A binder for this site faces exposed greasy side chains with charges right beside them. The target is a putative transcriptional regulator from Thermotogae, and the site spans a helix and neighboring strands, where tryptophan, valine and proline lie among lysines and arginines.

The target sequence: MDIGKLATEMNRGFIQLLMMVMLDEPMYGYEIVRTLQERNFIIDENTLYPLLRRLEEKEILASEWRVEENKPRKYYSISDAGRKVREDLLKIWQEQDRLIKSFVGEE

The starting design, an 80-residue minibinder: SLNDIPLGPGPVTDREFEALAREFRRLVAARGIDPRKVERVIRMMRVAAKEVGYDGEEVREFFHKFLRVLEQRHREEQAQ

Backbone model:
């Protein structure tokens, strides 16, 4: 059994929710990667950018282009629709966490 | 039209970028704006696309948005 594959499968939904939580403030891709590294979470840019695009397509994230330090940067932030989705998903996350704890022996 | 430029998956290729840039210049000129005014932003986007790995759709999106900014500025300059 490849633990790396199982972790990737578990992380797929988690990373989507994580983006919704982080992006209350506008951030661009490199900034997101660095912020996660500071919190000991490594994400590959080739995984991150397709995820951000998908969330934008679903209108969960909004984006804007800024030119800073002579560089065009695409900033992402959570949309109003995304905030409603985030609220629901945080409740689901809390229920799932509680369920797992009930079986792991948190008495 | 920028939308007519064929784009493959993955980071934008040099060929794709230059096709988008050529069409962007044409659209700028069609609106009565000197296309030389956009050469700096094209160079900046070329560098950024290579450094970040932006795909063709992102470059197209950037040129569309920048064209709208230029149109607004041009209208304001003509209105005084």
């Amino acid at each position: 059994m490849d633990i790396g594959k199982l972790a990737t499968e578990m992380n797929r939904g988690f990373i989507q929710l994580l983006m919704m939580v982080m992006l209350d403030e506008p951030m661009y891709g490199y900034e997101i990667v660095r912020t996660l590294q500071e919190r000991n979470f490594i994400i590959d840019e080739n995984t991150l950018y397709p995820l951000l695009r998908r969330l934008e397509e679903k209108e969960i994230l909004a984006s804007e282009w800024r030119v800073e330090e002579n560089k065009p940067r695409k900033y992402y932030s959570i949309s109003d629709a995304g905030r409603k989705v985030r609220e629901d998903l945080l409740k689901i996350w809390q229920e799932q966490d509680r369920l797992i704890k009930s079986f792991v022996g948190e008495e | 039209s920028l939308n007519d430029i064929p784009l493959g998956p993955g980071p934008v290729t040099d060929r794709e970028f230059e096709a988008l840039a050529r069409e962007f210049r044409r659209l700028v000129a069609a609106r009565g704006i000197d296309p030389r005014k956009v050469e700096r932003v094209i160079r900046m986007m070329r560098v950024a696309a290579k450094e970040v790995g932006y795909d063709g759709e992102e470059v197209r999106e950037f040129f569309h948005k920048f064209l709208r900014v230029l149109e607004q500025r041009h209208r304001e300059e003509q209105a005084q």

All structures and binding outcomes here were computed, not measured. Each variant was made from the parent, meaning the best design up to that point.

We begin with E61F in binder helix 3, which lowered predicted binding. E61 had rested against target W65 and formed a salt bridge with target K74, despite lying near the like charge of target E56. The variant could not be placed reliably on the target. The pairing with lysine probably outweighed anything gained by removing the repulsion.

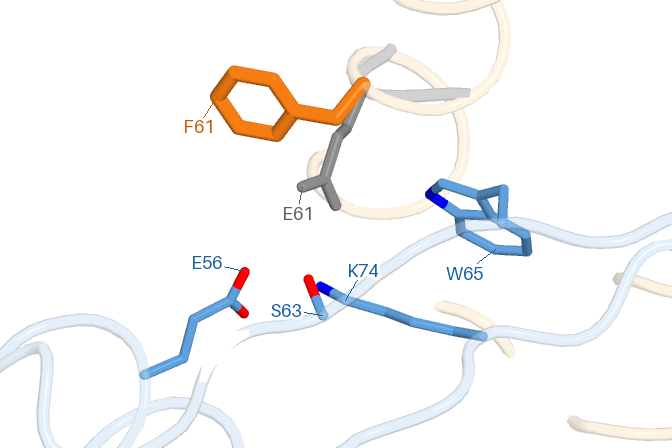
E61F overlaid on the parent's pose, with the old side chain in gray, the new one in orange, and target E56, S63, W65 and K74 in blue. The close-ups each come from a single predicted structure, whose polar contacts are dashed; the description keeps to bonds found in a majority of the models.

The E51W variant's affinity was estimated to be lower than the parent's. E51, in helix 2, had formed a salt bridge with target K71. Tryptophan is bulky and cannot supply that charge, which may be why no dependable binding pose emerged.

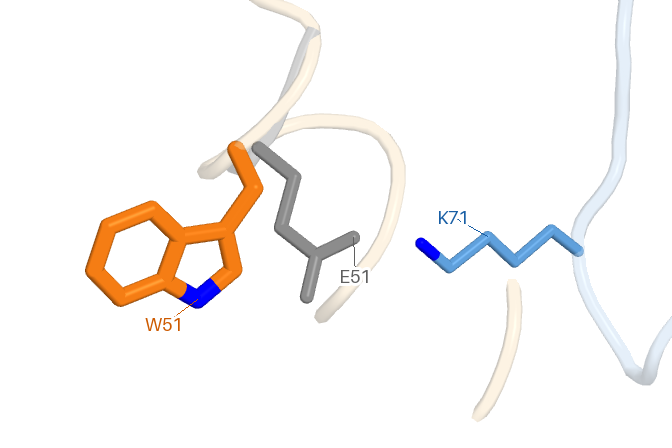
E51W overlaid on the parent's pose, beside target K71.

When K65F was modeled, the complex was greatly stabilized. In helix 3, binder K65 had leaned on target W65, and the phenylalanine reached both W65 and R66 of the target. An aromatic ring plausibly covers this strand better than a flexible lysine, and it brings no positive charge to a basic surface.

Elsewhere, binder E58 gained a salt bridge to target K74, binder F66 met target V67, and binder M44 traded target V67 for K71. Target P72 lost its contact with binder A48 and its backbone hydrogen bond with binder Y54. This variant became the parent.

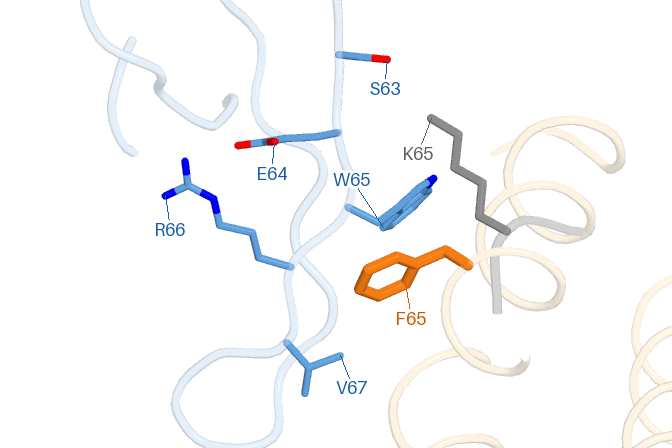
K65F beside target S63, E64, W65, R66 and V67.

With V52L, binding dropped in the model. V52, in helix 2, had sat against target Y49, whereas the larger leucine only grazed target Y49 and P72. Binder Y54 and E58 picked up contacts, but binder F65 lost target R66 and binder M44 lost target K71. The compact valine apparently fitted better; a longer side chain need not pack more closely.

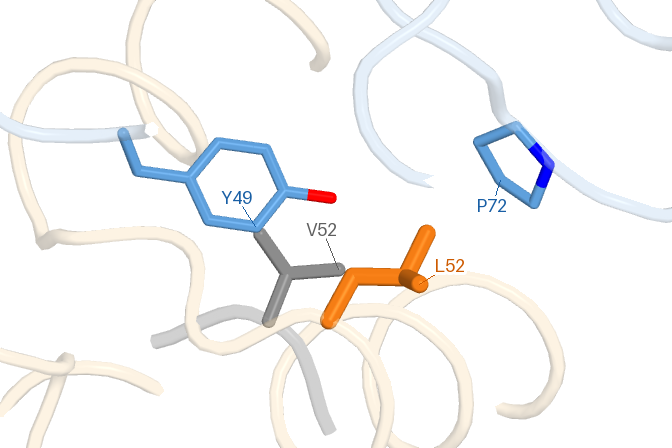
V52L beside target Y49 and P72.

The variant combining R40V and E58F had an estimated affinity far below the parent's. R40, in helix 2, had only brushed target N70, while E58, in helix 3, had formed salt bridges with target R53 and K74. The prediction settled on no clear pose. Losing the acid between those basic residues is the likelier cause, although the paired mutations leave this unproven.

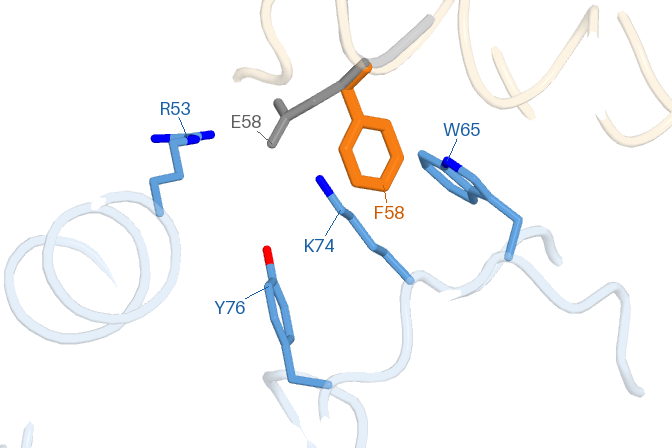
E58F overlaid on the parent's pose, among target R53, W65, K74 and Y76.

Modeling Y54F together with F65L strongly destabilized the complex. Y54, in the loop between helices 2 and 3, had lain against target W65 and K74, and binder F65 against target W65 and R66. The variant's placement was uncertain. The missing tyrosine hydroxyl, the missing ring at position 65, or both could have been responsible.

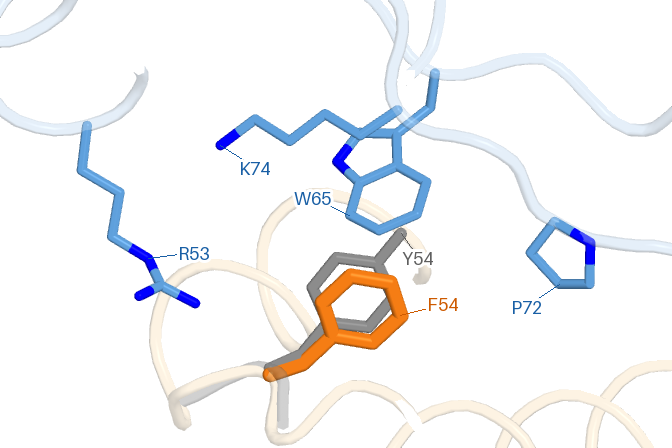
Y54F overlaid on the parent's pose, among target R53, W65, P72 and K74.

F62W was tried next, and predicted binding fell sharply. From helix 3, F62 had covered the hydrophobic patch formed by target W65, V67 and P72. Tryptophan kept the aromatic character but gave no trustworthy pose, suggesting that its larger ring system did not fit the space.

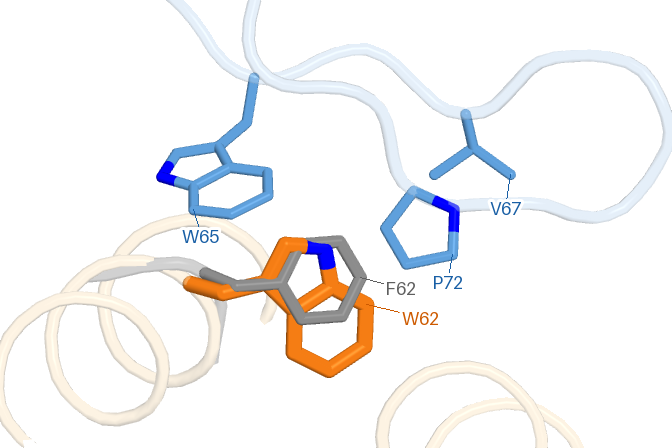
F62W beside target W65, V67 and P72.

The affinity of F65T was estimated to be much lower than the parent's. Where phenylalanine had packed against target W65 and R66, threonine made only glancing contact with W65. Binder F66 also lost target V67, and gains such as a hydrogen bond from binder R40 to target N70 did not compensate. A short, polar side chain probably leaves too much of the tryptophan uncovered.

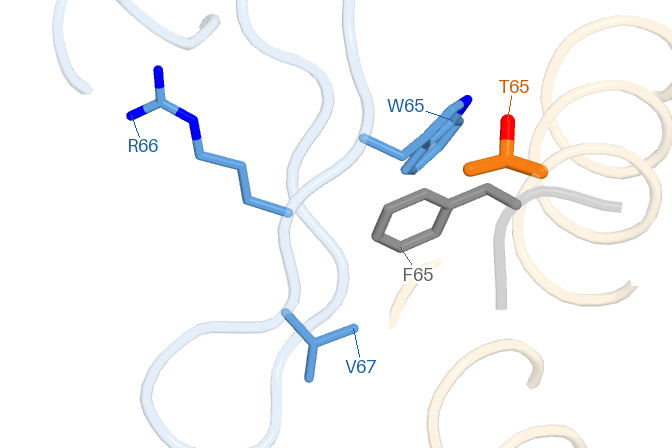
F65T beside target W65, R66 and V67.

When Y54Q was modeled, the complex became far less stable. The tyrosine's packing against target W65 and K74 gave way to a faint contact between glutamine and target P72, and the binder shifted. Binder D55 and E58 now met target Y49, while binder V52 left it and binder M45 left target W65. The tyrosine therefore seemed to help position the whole binder.

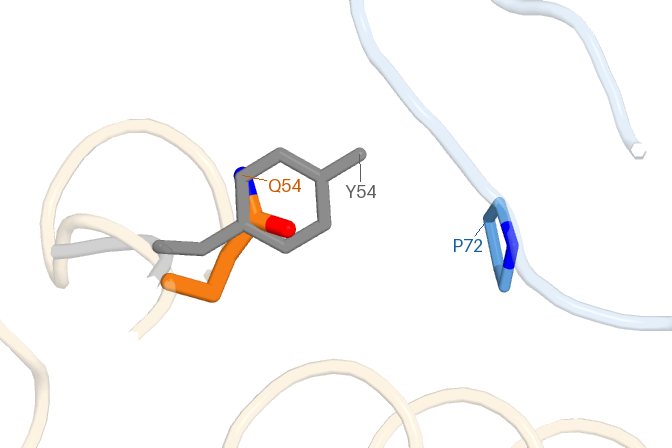
Y54Q near target P72, with the parent overlaid on the variant's pose.

With F62I, binding declined steeply in the model. The ring that had spanned target W65, V67 and P72 was gone, and the variant found no convincing position. Isoleucine is also hydrophobic, but it is smaller and branched, so this patch appeared to select for shape as well as greasiness.

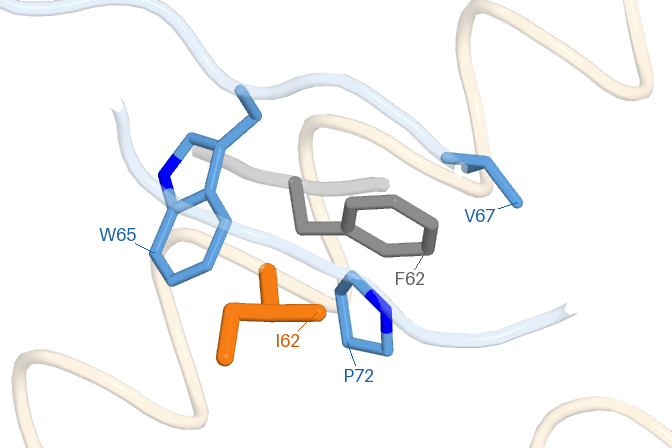
F62I beside target W65, V67 and P72.

The D55T variant's affinity was estimated to be higher than the parent's. This loop aspartate had paired with target R53 in the starting design but had no consistent partner in the parent. Threonine itself only skimmed R53, while binder E58 gained packing against that arginine. Removing a spare negative charge may have let E58 settle more closely, so the benefit could be indirect. D55T was carried forward with K65F.

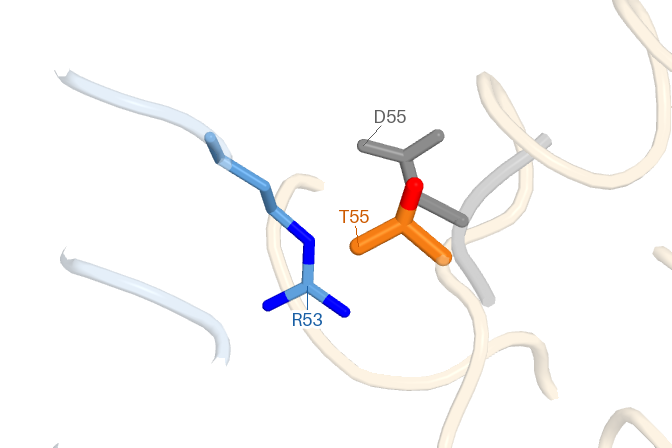
D55T beside target R53.

When F62H was modeled, the complex was severely destabilized. Phenylalanine had still been lying across target W65, V67 and P72, whereas the histidine variant had no well-defined pose. Histidine offers a flat ring, but a smaller and more polar one, which is probably a poor partner for three largely nonpolar side chains.

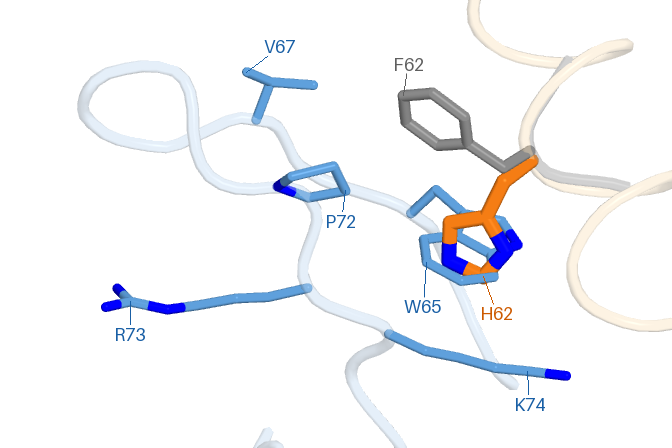
F62H overlaid on the parent's pose, among target W65, V67, P72, R73 and K74.

E58D was tried, and predicted binding weakened. Aspartate kept the salt bridges to target R53 and K74, but it lost the glutamate's packing against R53 and lay near the negative charge of target E56. Binder R40 also lost contact with target N70. Charge alone was apparently not enough: the extra methylene of glutamate may both supply packing and hold the carboxylate clear of the repulsion.

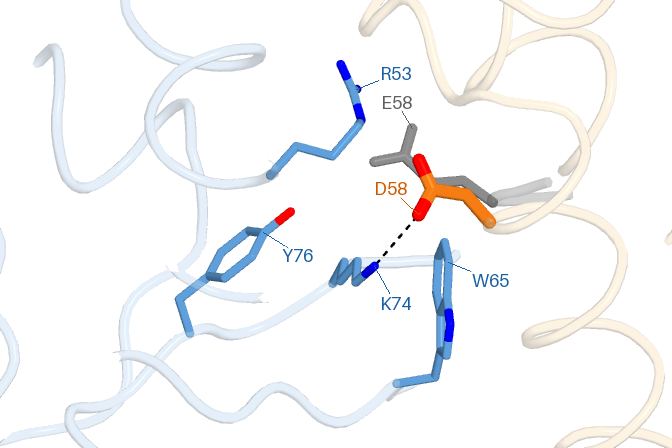
E58D among target R53, W65, K74 and Y76.

The variant pairing E57N with F66M, both in helix 3, had a higher estimated affinity than the parent. Neither glutamate nor asparagine at binder position 57 made lasting contact with the target, and methionine at 66 only brushed target V67, against which phenylalanine had packed.

The new contacts appeared elsewhere. Binder M44 regained target V67, binder A48 regained target P72, and binder E61 formed a hydrogen bond with target W65, while binder R40 lost target N70 and binder Y54 lost target K74. The flexible methionine may have let its neighbors settle, but the contacts at the mutated positions do not explain the gain, and neither mutation was tested alone. Both were carried forward.

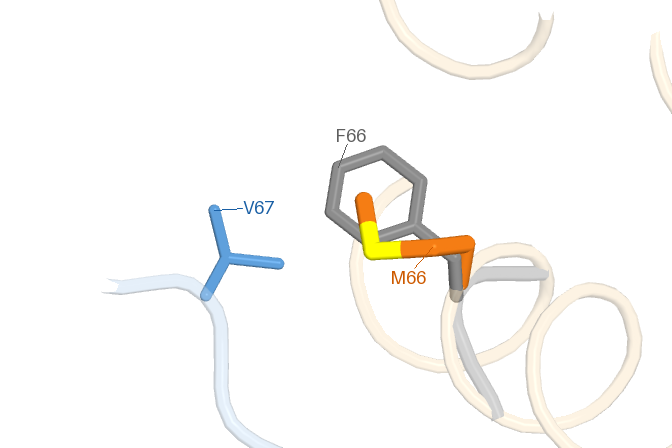
F66M beside target V67.

When Y54M and F62I were modeled together, the complex was greatly destabilized. In the parent, binder Y54 had rested on target W65, and binder F62 on target W65, V67 and P72. With both rings replaced, no reliable pose remained. F62I alone had already fared very poorly in an earlier parent, so this variant says little about methionine at position 54.

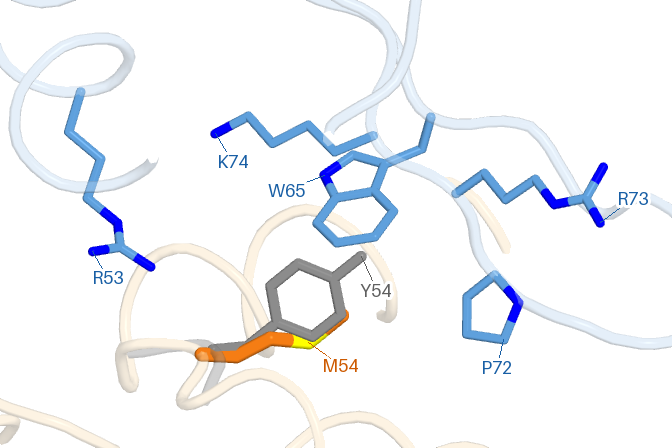
Y54M overlaid on the parent's pose, among target R53, W65, P72, R73 and K74.

With F62N, predicted binding fell far below the parent's. A small polar amide replaced the ring over target W65, V67 and P72, and the binder's position became uncertain. Asparagine probably covers too little of this patch, and burying its amide would cost hydrogen bonds to water.

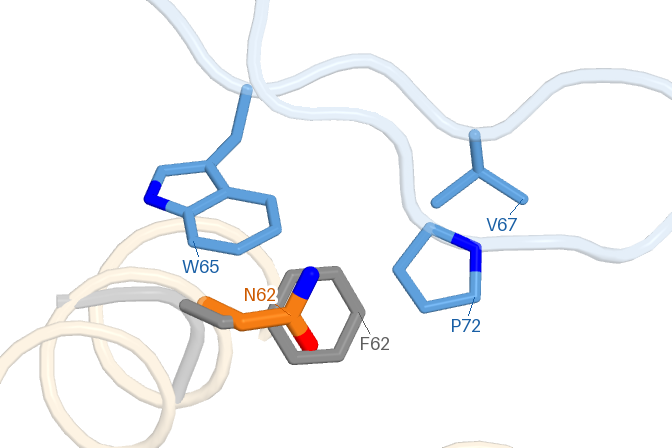
F62N overlaid on the parent's pose, beside target W65, V67 and P72.

The best design overall carried K65F, D55T, E57N and F66M. Its predicted binding was far better than that of the starting design, and its interface was modeled with confidence.

Its sequence: SLNDIPLGPGPVTDREFEALAREFRRLVAARGIDPRKVERVIRMMRVAAKEVGYTGNEVREFFHFMLRVLEQRHREEQAQ

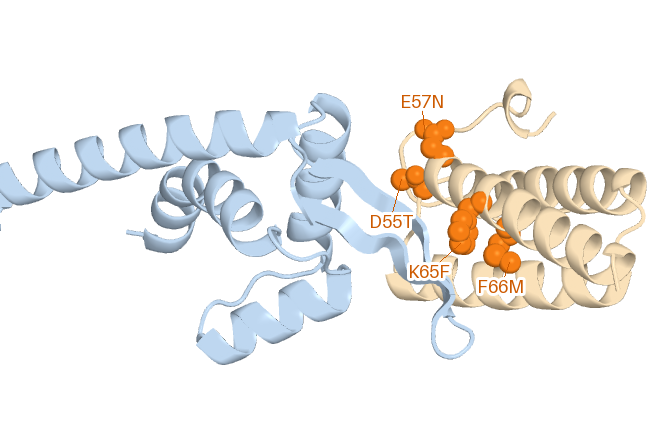
The whole final complex, with the target in pale blue, the binder in pale orange, and the side chains that differ from the start as orange spheres.

For this target, the predictions favor a cluster of aromatic side chains around target W65. Phenylalanine suited binder position 62, over target W65, V67 and P72, where larger, branched and polar replacements all did far worse. Phenylalanine at binder position 65, against target W65 and R66, was strongly preferred to lysine or threonine. Tyrosine at binder position 54 completed the cluster and is best kept, although only glutamine was tested there alone. Along binder helix 2, M44, M45 and A48 extended the nonpolar cover over target P72, and valine at 52 suited target Y49 better than leucine did.

Around this core, the predictions favor acids that have basic partners: glutamate at binder position 58 for target R53 and K74, and at 61 for target K74. A neutral threonine was preferred to the unpaired aspartate at binder position 55, and binder N57 and M66 were favored as a pair. The predictions argue against shortening binder E58, replacing binder E51 or E61 with a bulky aromatic residue, and changing the size or polarity of the rings that surround the target's tryptophan.